# Fitting a nanobody to an EexN family lipoprotein

The target is an EexN family lipoprotein from Enterobacterales.

Target sequence: MKKSIYLISAVVLAISITACKEQKSEAWYKDHPTETYNTYSDCLKSGESSDNCEFSYRAAKMFARSDNPEISNKFTELFNKKDEIRKQLTN

Starting nanobody, numbered sequentially along its chain: EVQLVESGGGLVQAGGSLGLSCSASGLTFSTNIMGWYRQAPGKQREFVARITNNGKTNYADTVKGRFTISRDNAKNTVYLQMNSLKPEDTAVYYCSSITEALMVYWGQGTLVTVSS

Computed backbone of the complex, before any changes:
């Protein structure tokens, strides 16, 4: 009897967790360069105006100034793409 | 948070004029690219006009010479003056704002109906 109740509760929790879109903080993005790159890159393609897009943009700016050239070069290239898109919008 | 509120829509006779405005809040208006789009019934949203933070303007070919976009950074407001209106200009007009991050914000739209 008690096992069935826990199974139902676990399934409902798992479904609720997987159904909810997870929002990340700016601090979280600053600790996750791969997810920051992917999130902000997708935002550039879509023009989406979400908190995840704003926070990943802010974190991406920090990574572009990183002392690690592998990180800073990658994010600098991303911002070069952003500037090209902005130029085309004003053509 | 970010709000774009259009006003000035209504019914107007063909050949007439109408001025739209869009008030912006919750964003850095002076650095954003402001624009107008429109959507006629059963059609895709289309570009109408855009004005950069430096005042450079771009227009759709279908409105050049008839429509004028302008901005007032002190009032956080963008305007669309529409002259020589035609029935094919009938649409919901949407204000847009594009941030430095290239995030796009939209207003709720204002209906413009041009009768023959």
């Amino acid at each position: 009897m008690k096992k069935s109740i826990y199974l139902i509760s676990a399934v409902v929790l798992a479904i609720s967790i997987t159904a909810c879109k997870e929002q990340k903080s700016e601090a979280w993005y600053k600790d996750h360069p791969t997810e920051t790159y992917n999130t902000y890159s997708d935002c550039l393609k879509s023009g989406e105006s979400s908190d995840n897009c704003e926070f990943s943009y802010r974190a991406a700016k920090m990574f572009a100034r990183s002392d690690n050239p592998e990180i800073s070069n990658k994010f600098t290239e991303l911002f070069n793409k952003k500037d090209e898109i902005r130029k085309q919008l004003t053509n | 948070e970010v709000q774009l509120v259009e006003s000035g829509g209504g019914l107007v006779q063909a050949g007439g004029s109408l001025g739209l405005s869009c008030s912006a809040s919750g964003l850095t208006f002076s650095t954003n690219i402001m624009g107008w789009y429109r959507q006629a019934p059963g059609k895709q949203r289309e570009f109408v006009a855009r004005i950069t933070n430096n005042g450079k303007t771009n227009y759709a070919d279908t409105v050049k010479g008839r429509f004028t976009i302008s901005r007032d950074n002190a009032k956080n407001t963008v305007y669309l003056q529409m002259n020589s209106l035609k029935p094919e200009d009938t649409a919901v007009y949407y204000c847009s704002s594009i941030t430095e991050a290239l995030m796009v914000y939209w207003g709720q739209g204002t209906l413009v109906t041009v009768s023959s």

Every structure here is a prediction, and every verdict on binding is computed from those structures rather than measured.

## The CDR3 loop

The binder's Ala101 rests against target Tyr57, and its backbone hydrogen-bonds to target Tyr40. With serine in place of Ala101, is the nanobody predicted to bind more tightly or more loosely?

Far more loosely. No reliable binding arrangement emerges, so the starting design remains our baseline, the best design so far. Serine adds only a hydroxyl, which suggests that this spot is cramped or leaves a polar group without a partner.

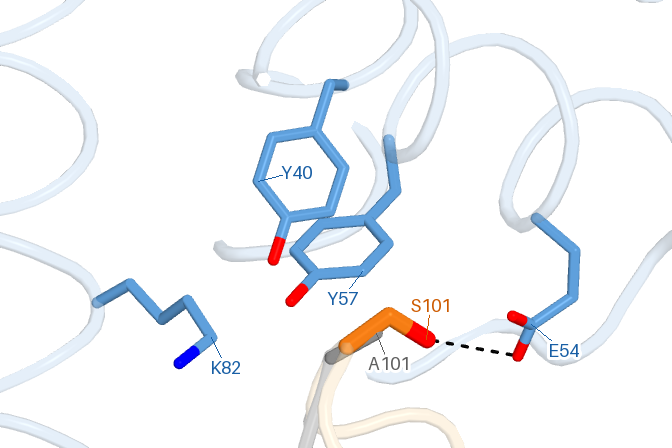
Serine in place of Ala101 near target Tyr40, Glu54, Tyr57 and Lys82, with the old side chain gray, the new one orange and target residues blue. Dashes in these pictures mark polar contacts in a single prediction; a bond that most other predictions lack is treated as absent in the text.

The binder's Val104 touches target Gly47 and makes backbone hydrogen bonds to Gly47 and Ser49. Which has the tighter predicted binding, the baseline or a variant with histidine in place of Val104?

The baseline does. The variant cannot be placed on the target with confidence. Histidine could in principle make the same backbone bonds, so the contacts leave the loss unexplained.

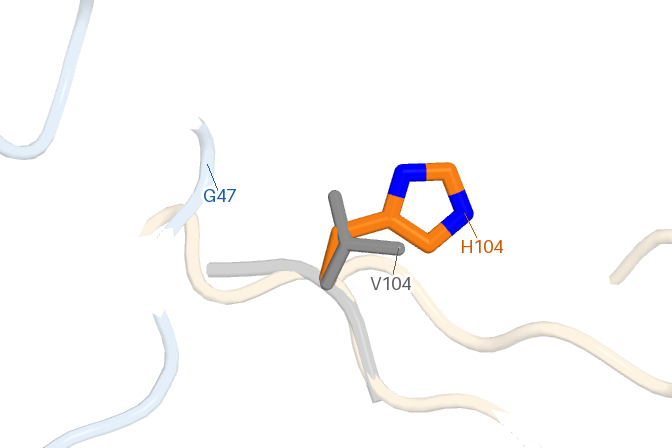
Histidine in place of Val104, overlaid on the earlier pose beside target Gly47.

Is modelled binding better with isoleucine in place of Val104, at that same contact with target Gly47 and Ser49?

Better, yes, and this variant becomes the baseline. Isoleucine makes the same contacts as valine, so they offer no clear reason. Both residues favor an extended backbone, which may help preserve the bonds to the target's loop.

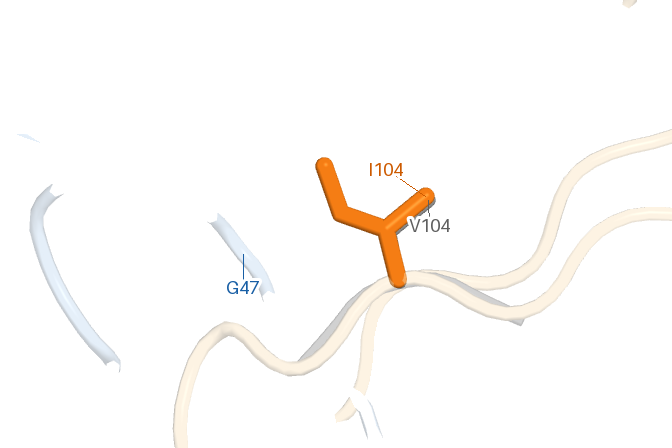
Isoleucine in place of Val104, beside target Gly47.

In this new baseline, Ala101 still meets target Tyr40 and Tyr57. Does serine in place of Ala101 now tighten or loosen predicted binding?

It loosens it greatly, again with no dependable pose. Whatever disfavors the hydroxyl apparently survives the change three residues away.

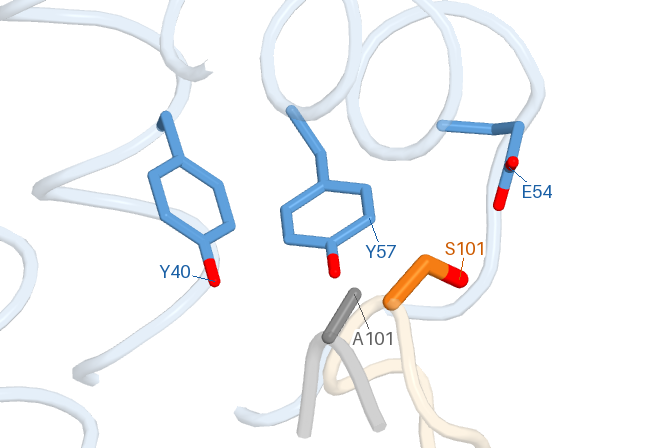
Serine in place of Ala101, overlaid on the earlier pose near target Tyr40, Glu54 and Tyr57.

Now put a nonpolar group by those two target tyrosines, with valine in place of Ala101. Is the variant or the baseline expected to hold more tightly?

The baseline, by a wide margin. The variant finds no convincing position. Since polar and nonpolar replacements both fail, the likeliest reading is that there is little room beyond alanine's methyl group.

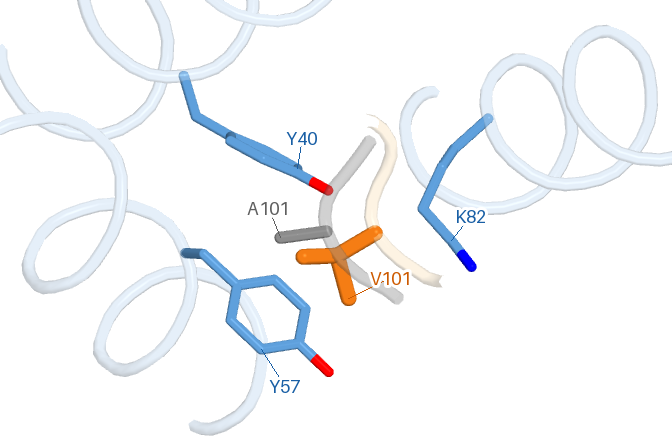
Valine in place of Ala101, near target Tyr40, Tyr57 and Lys82.

Next door, the binder's Leu102 nestles among target Leu44, Lys82, Ile85 and Arg86. Does tryptophan in place of Leu102 improve computed binding, or not?

No, it is much worse, and the complex is too uncertain to read contacts from. Leucine sits between two target helices, where a rigid double ring is probably too bulky.

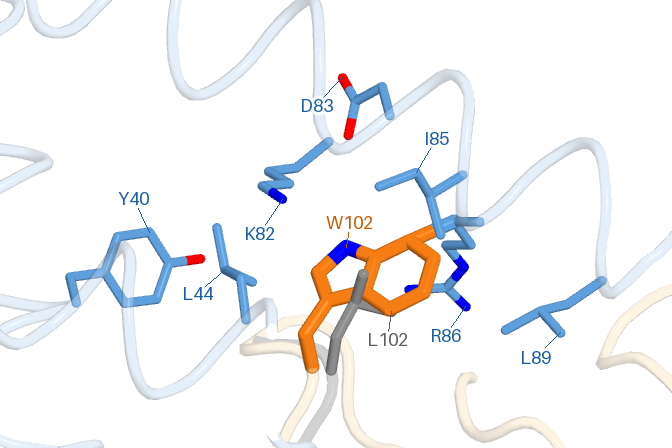
Tryptophan in place of Leu102, among target residues including Leu44, Lys82, Ile85 and Arg86.

The binder's Ile104 lies against target Gly47, its backbone bonded to Gly47 and Ser49. Would asparagine in place of Ile104 make the predicted grip tighter or looser?

Looser. The nanobody adopts a different pose, in which Asn104 hydrogen-bonds to target Asn73, touches Thr76 and bonds through its backbone to Asn80. Asparagine may support the original backbone pairing less well.

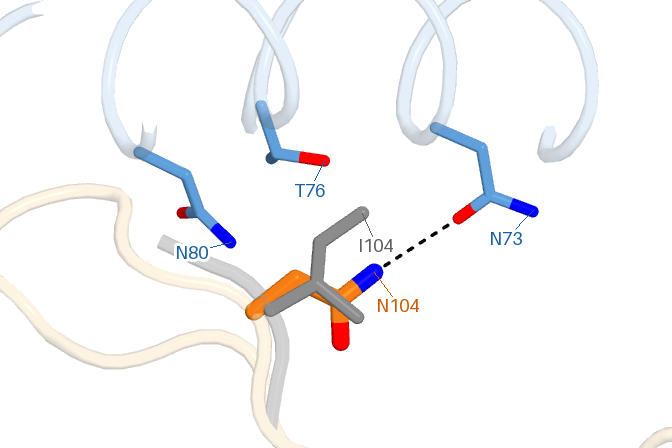
Asparagine in place of Ile104 near target Asn73, Thr76 and Asn80, with the old binder overlaid on the new pose.

The binder's Ile98 makes a hydrophobic contact with target Leu89. Compare the baseline with a variant carrying leucine in place of Ile98: which do the predictions favor?

The baseline, and strongly. The variant has no trustworthy pose. These side chains are isomers, so the position of the branch probably matters, either for meeting Leu89 or for shaping the base of CDR3.

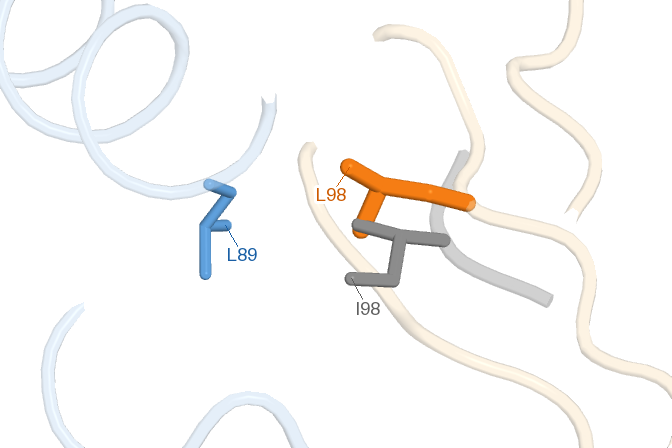
Leucine in place of Ile98, beside target Leu89.

## CDR2 and the end of the target's last helix

The binder's Arg50 leans on target Leu89 and hydrogen-bonds to its backbone. Is predicted binding better with glycine in place of Arg50?

No, it is far worse, with no well-defined complex. Glycine removes the whole side chain, which may leave a gap by the target and make the binder's strand more flexible.

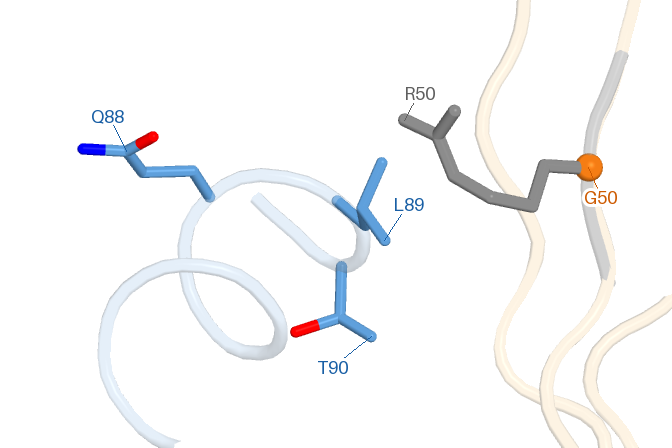
Glycine in place of Arg50, overlaid on the earlier pose near target Gln88, Leu89 and Thr90.

Nearby, the binder's Lys56 donates a hydrogen bond to the backbone of target Thr90. With tyrosine in place of Lys56, should we expect tighter or looser binding?

Much looser, by the prediction, and the nanobody's placement becomes uncertain. A flexible, positively charged lysine suits the exposed carbonyls at a helix end, and a stiff, neutral ring plausibly cannot stand in for it.

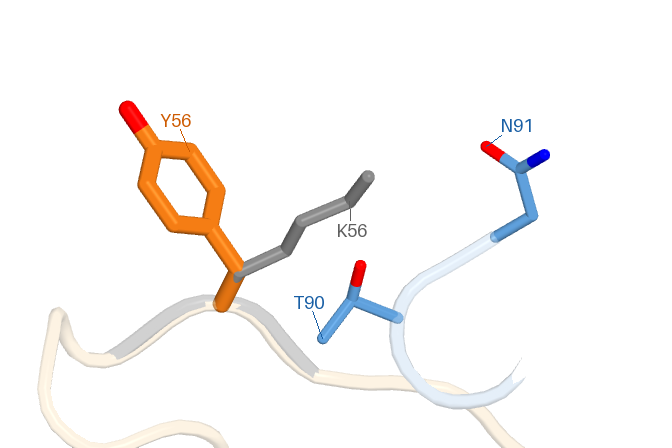
Tyrosine in place of Lys56, overlaid on the earlier pose near target Thr90 and Asn91.

## The patches around target Ser49 and Leu89

The binder's Met103 lies along target Glu48, Ser49, Cys53 and Glu54. Which is modelled to bind more tightly, a variant with lysine in place of Met103 or the baseline?

The baseline, by far. No credible pose appears for the variant. Despite the two glutamates, this site seems to need methionine's nonpolar packing, and partly burying a charge may cost more than it returns.

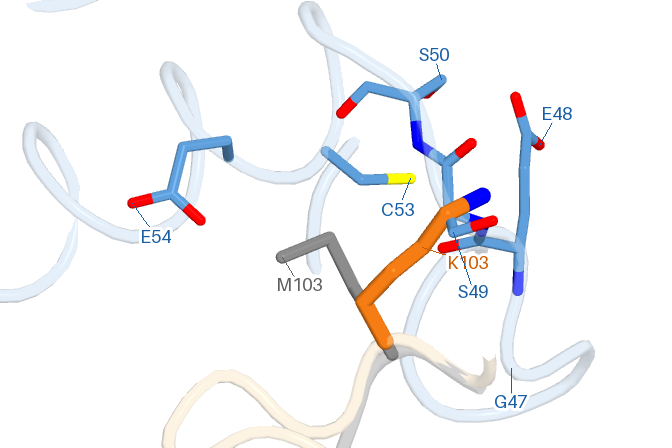
Lysine in place of Met103, overlaid on the earlier pose near target residues including Glu48, Ser49, Cys53 and Glu54.

Return to the binder's Arg50, which touches target Leu89 and bonds to its backbone. Does valine in place of Arg50 improve predicted binding?

It does, and the mutation joins Ile104 in the baseline. Val50 contacts target Thr90, and the binder's Asn58 gains a hydrogen bond to that threonine's backbone, although Ile104 loses its bond to target Ser49. Arginine's hydrogen bond is therefore dispensable. Taken with the glycine result, this suggests that the position needs some packing bulk, which compact valine supplies well.

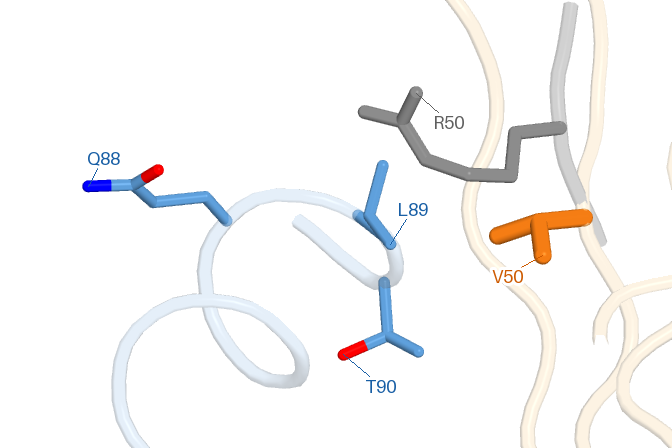
Valine in place of Arg50, near target Gln88, Leu89 and Thr90.

The binder's Ile104 now keeps only its backbone pairing with target Gly47. Does histidine in place of Ile104 give tighter or looser computed binding?

Tighter, and this becomes the baseline. His104 touches target Gly47 and pairs backbone to backbone with both Gly47 and Ser49. Across the interface, the binder's Phe47 and Val50 settle against target Leu89, and Asn58 bonds to that leucine's backbone. In exchange, the binder's Ile33 and Val50 leave target Thr90, and its Asn53 loses a hydrogen bond to target Arg86.

Recall that histidine here hurt the starting design. The two histidine variants differ only at position 50, so valine there may permit a seating that arginine obstructs.

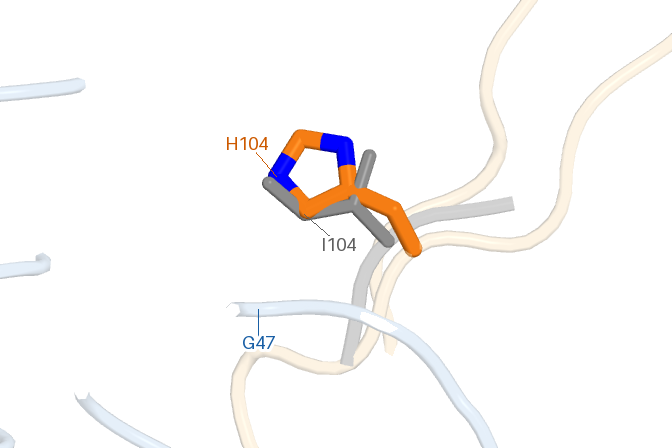
Histidine in place of Ile104, beside target Gly47.

## The target's helix from Lys82 onward

In CDR1, the binder's Ile33 rests on target Arg86. Between the baseline and a variant with glutamine in place of Ile33, which has the stronger predicted binding?

The baseline, by a long way. The variant yields no reliable complex. Glutamine could hydrogen-bond to arginine, but nonpolar packing is probably what counts here.

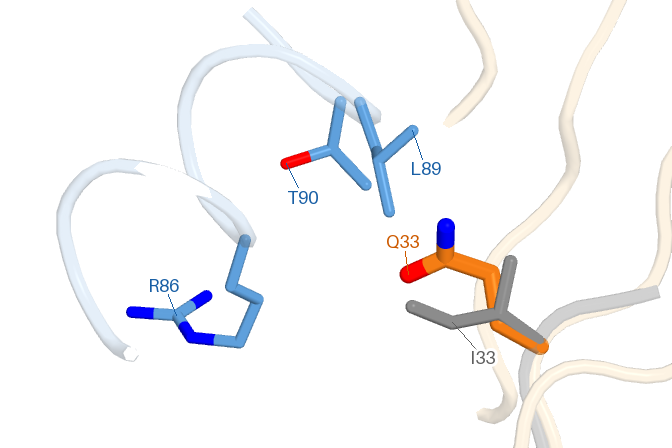
Glutamine in place of Ile33, near target Arg86, Leu89 and Thr90.

The binder's Asn58 bonds to the backbone of target Leu89 and touches Thr90 and Asn91. Is modelled binding better with glutamine in place of Asn58?

No, it is much worse. The pose shifts, and Gln58 only grazes target Thr90 and Asn91. The binder's Phe47 and Val50 lose target Leu89, and Met103 loses target Cys43. New backbone bonds from the binder's Thr31 and Thr99 to target Arg86, and a contact from Ile33 to target Thr90, do not compensate. One extra methylene likely carries the amide past its partner.

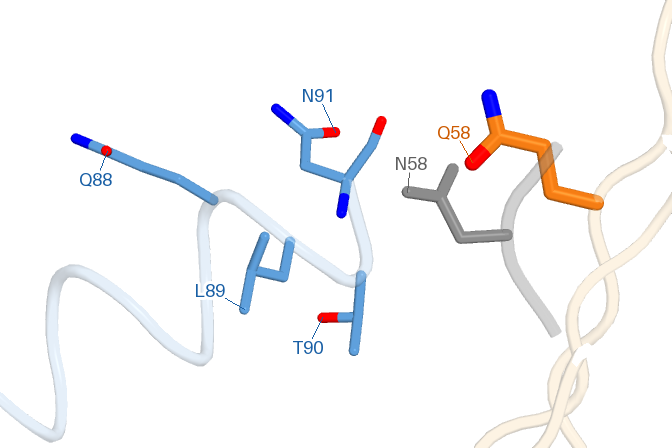
Glutamine in place of Asn58, near target Gln88, Leu89, Thr90 and Asn91.

The binder's Leu102 still sits among target Leu44, Lys82, Ile85 and Arg86. With tyrosine in place of Leu102, is predicted binding tighter or looser?

Far looser. Tyr102 keeps the other three contacts but loses target Leu44. The binder's Ile33, Phe47 and Asn58 also lose their packing against target Arg86, Leu89 and Asn91, respectively. As with tryptophan, an aromatic ring seems the wrong shape for bridging the two helices.

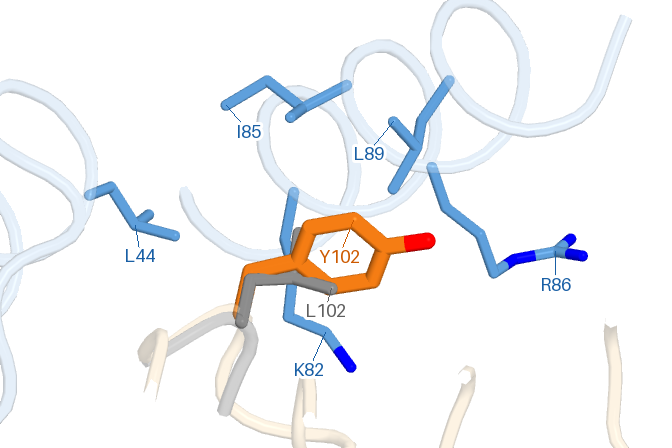
Tyrosine in place of Leu102, among target Leu44, Lys82, Ile85, Arg86 and Leu89.

## The whole interface

The best design carries valine in place of Arg50 and histidine in place of Val104, and it is predicted to bind far better than the starting nanobody, with a confidently modelled interface.

Final sequence: EVQLVESGGGLVQAGGSLGLSCSASGLTFSTNIMGWYRQAPGKQREFVAVITNNGKTNYADTVKGRFTISRDNAKNTVYLQMNSLKPEDTAVYYCSSITEALMHYWGQGTLVTVSS

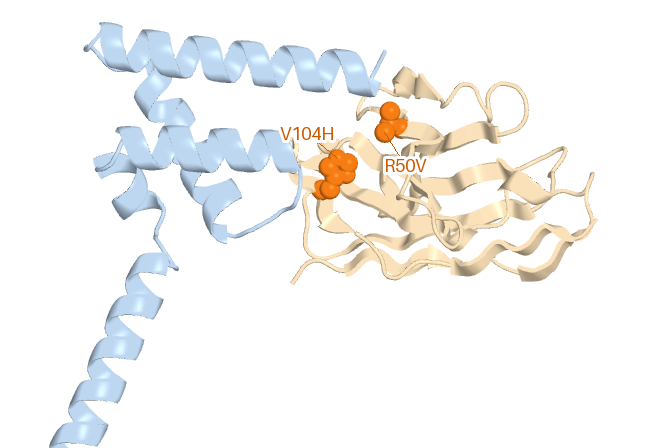
The final complex, with the target pale blue, the binder pale orange and the side chains that differ from the start as orange spheres.

So what does this target want from a binder? In CDR3, the predictions favor a tiny alanine at 101 against target Tyr57, an aliphatic leucine at 102 between the helices, and an uncharged methionine at 103 beside target Cys43 and Cys53. Position 104 works largely through backbone bonds to target Gly47 and Ser49. Of the residues tried there, isoleucine does best alongside the binder's Arg50, and histidine alongside Val50.

Around target Leu89, they favor a hydrophobic cluster of the binder's Phe47, Val50 and Ile98, with Ile33 against target Arg86. The end of that helix suits polar partners with the right reach: the binder's Asn58 for the backbone of target Leu89, and Lys56 for target Asn91.

On the binder, the predictions argue against larger residues at 101, aromatic rings at 102 or 56, lysine at 103, asparagine at 104, glycine at 50 and glutamine at 33. Even close substitutes, such as leucine at 98 and glutamine at 58, fare badly, so shape appears to matter as much as chemical class.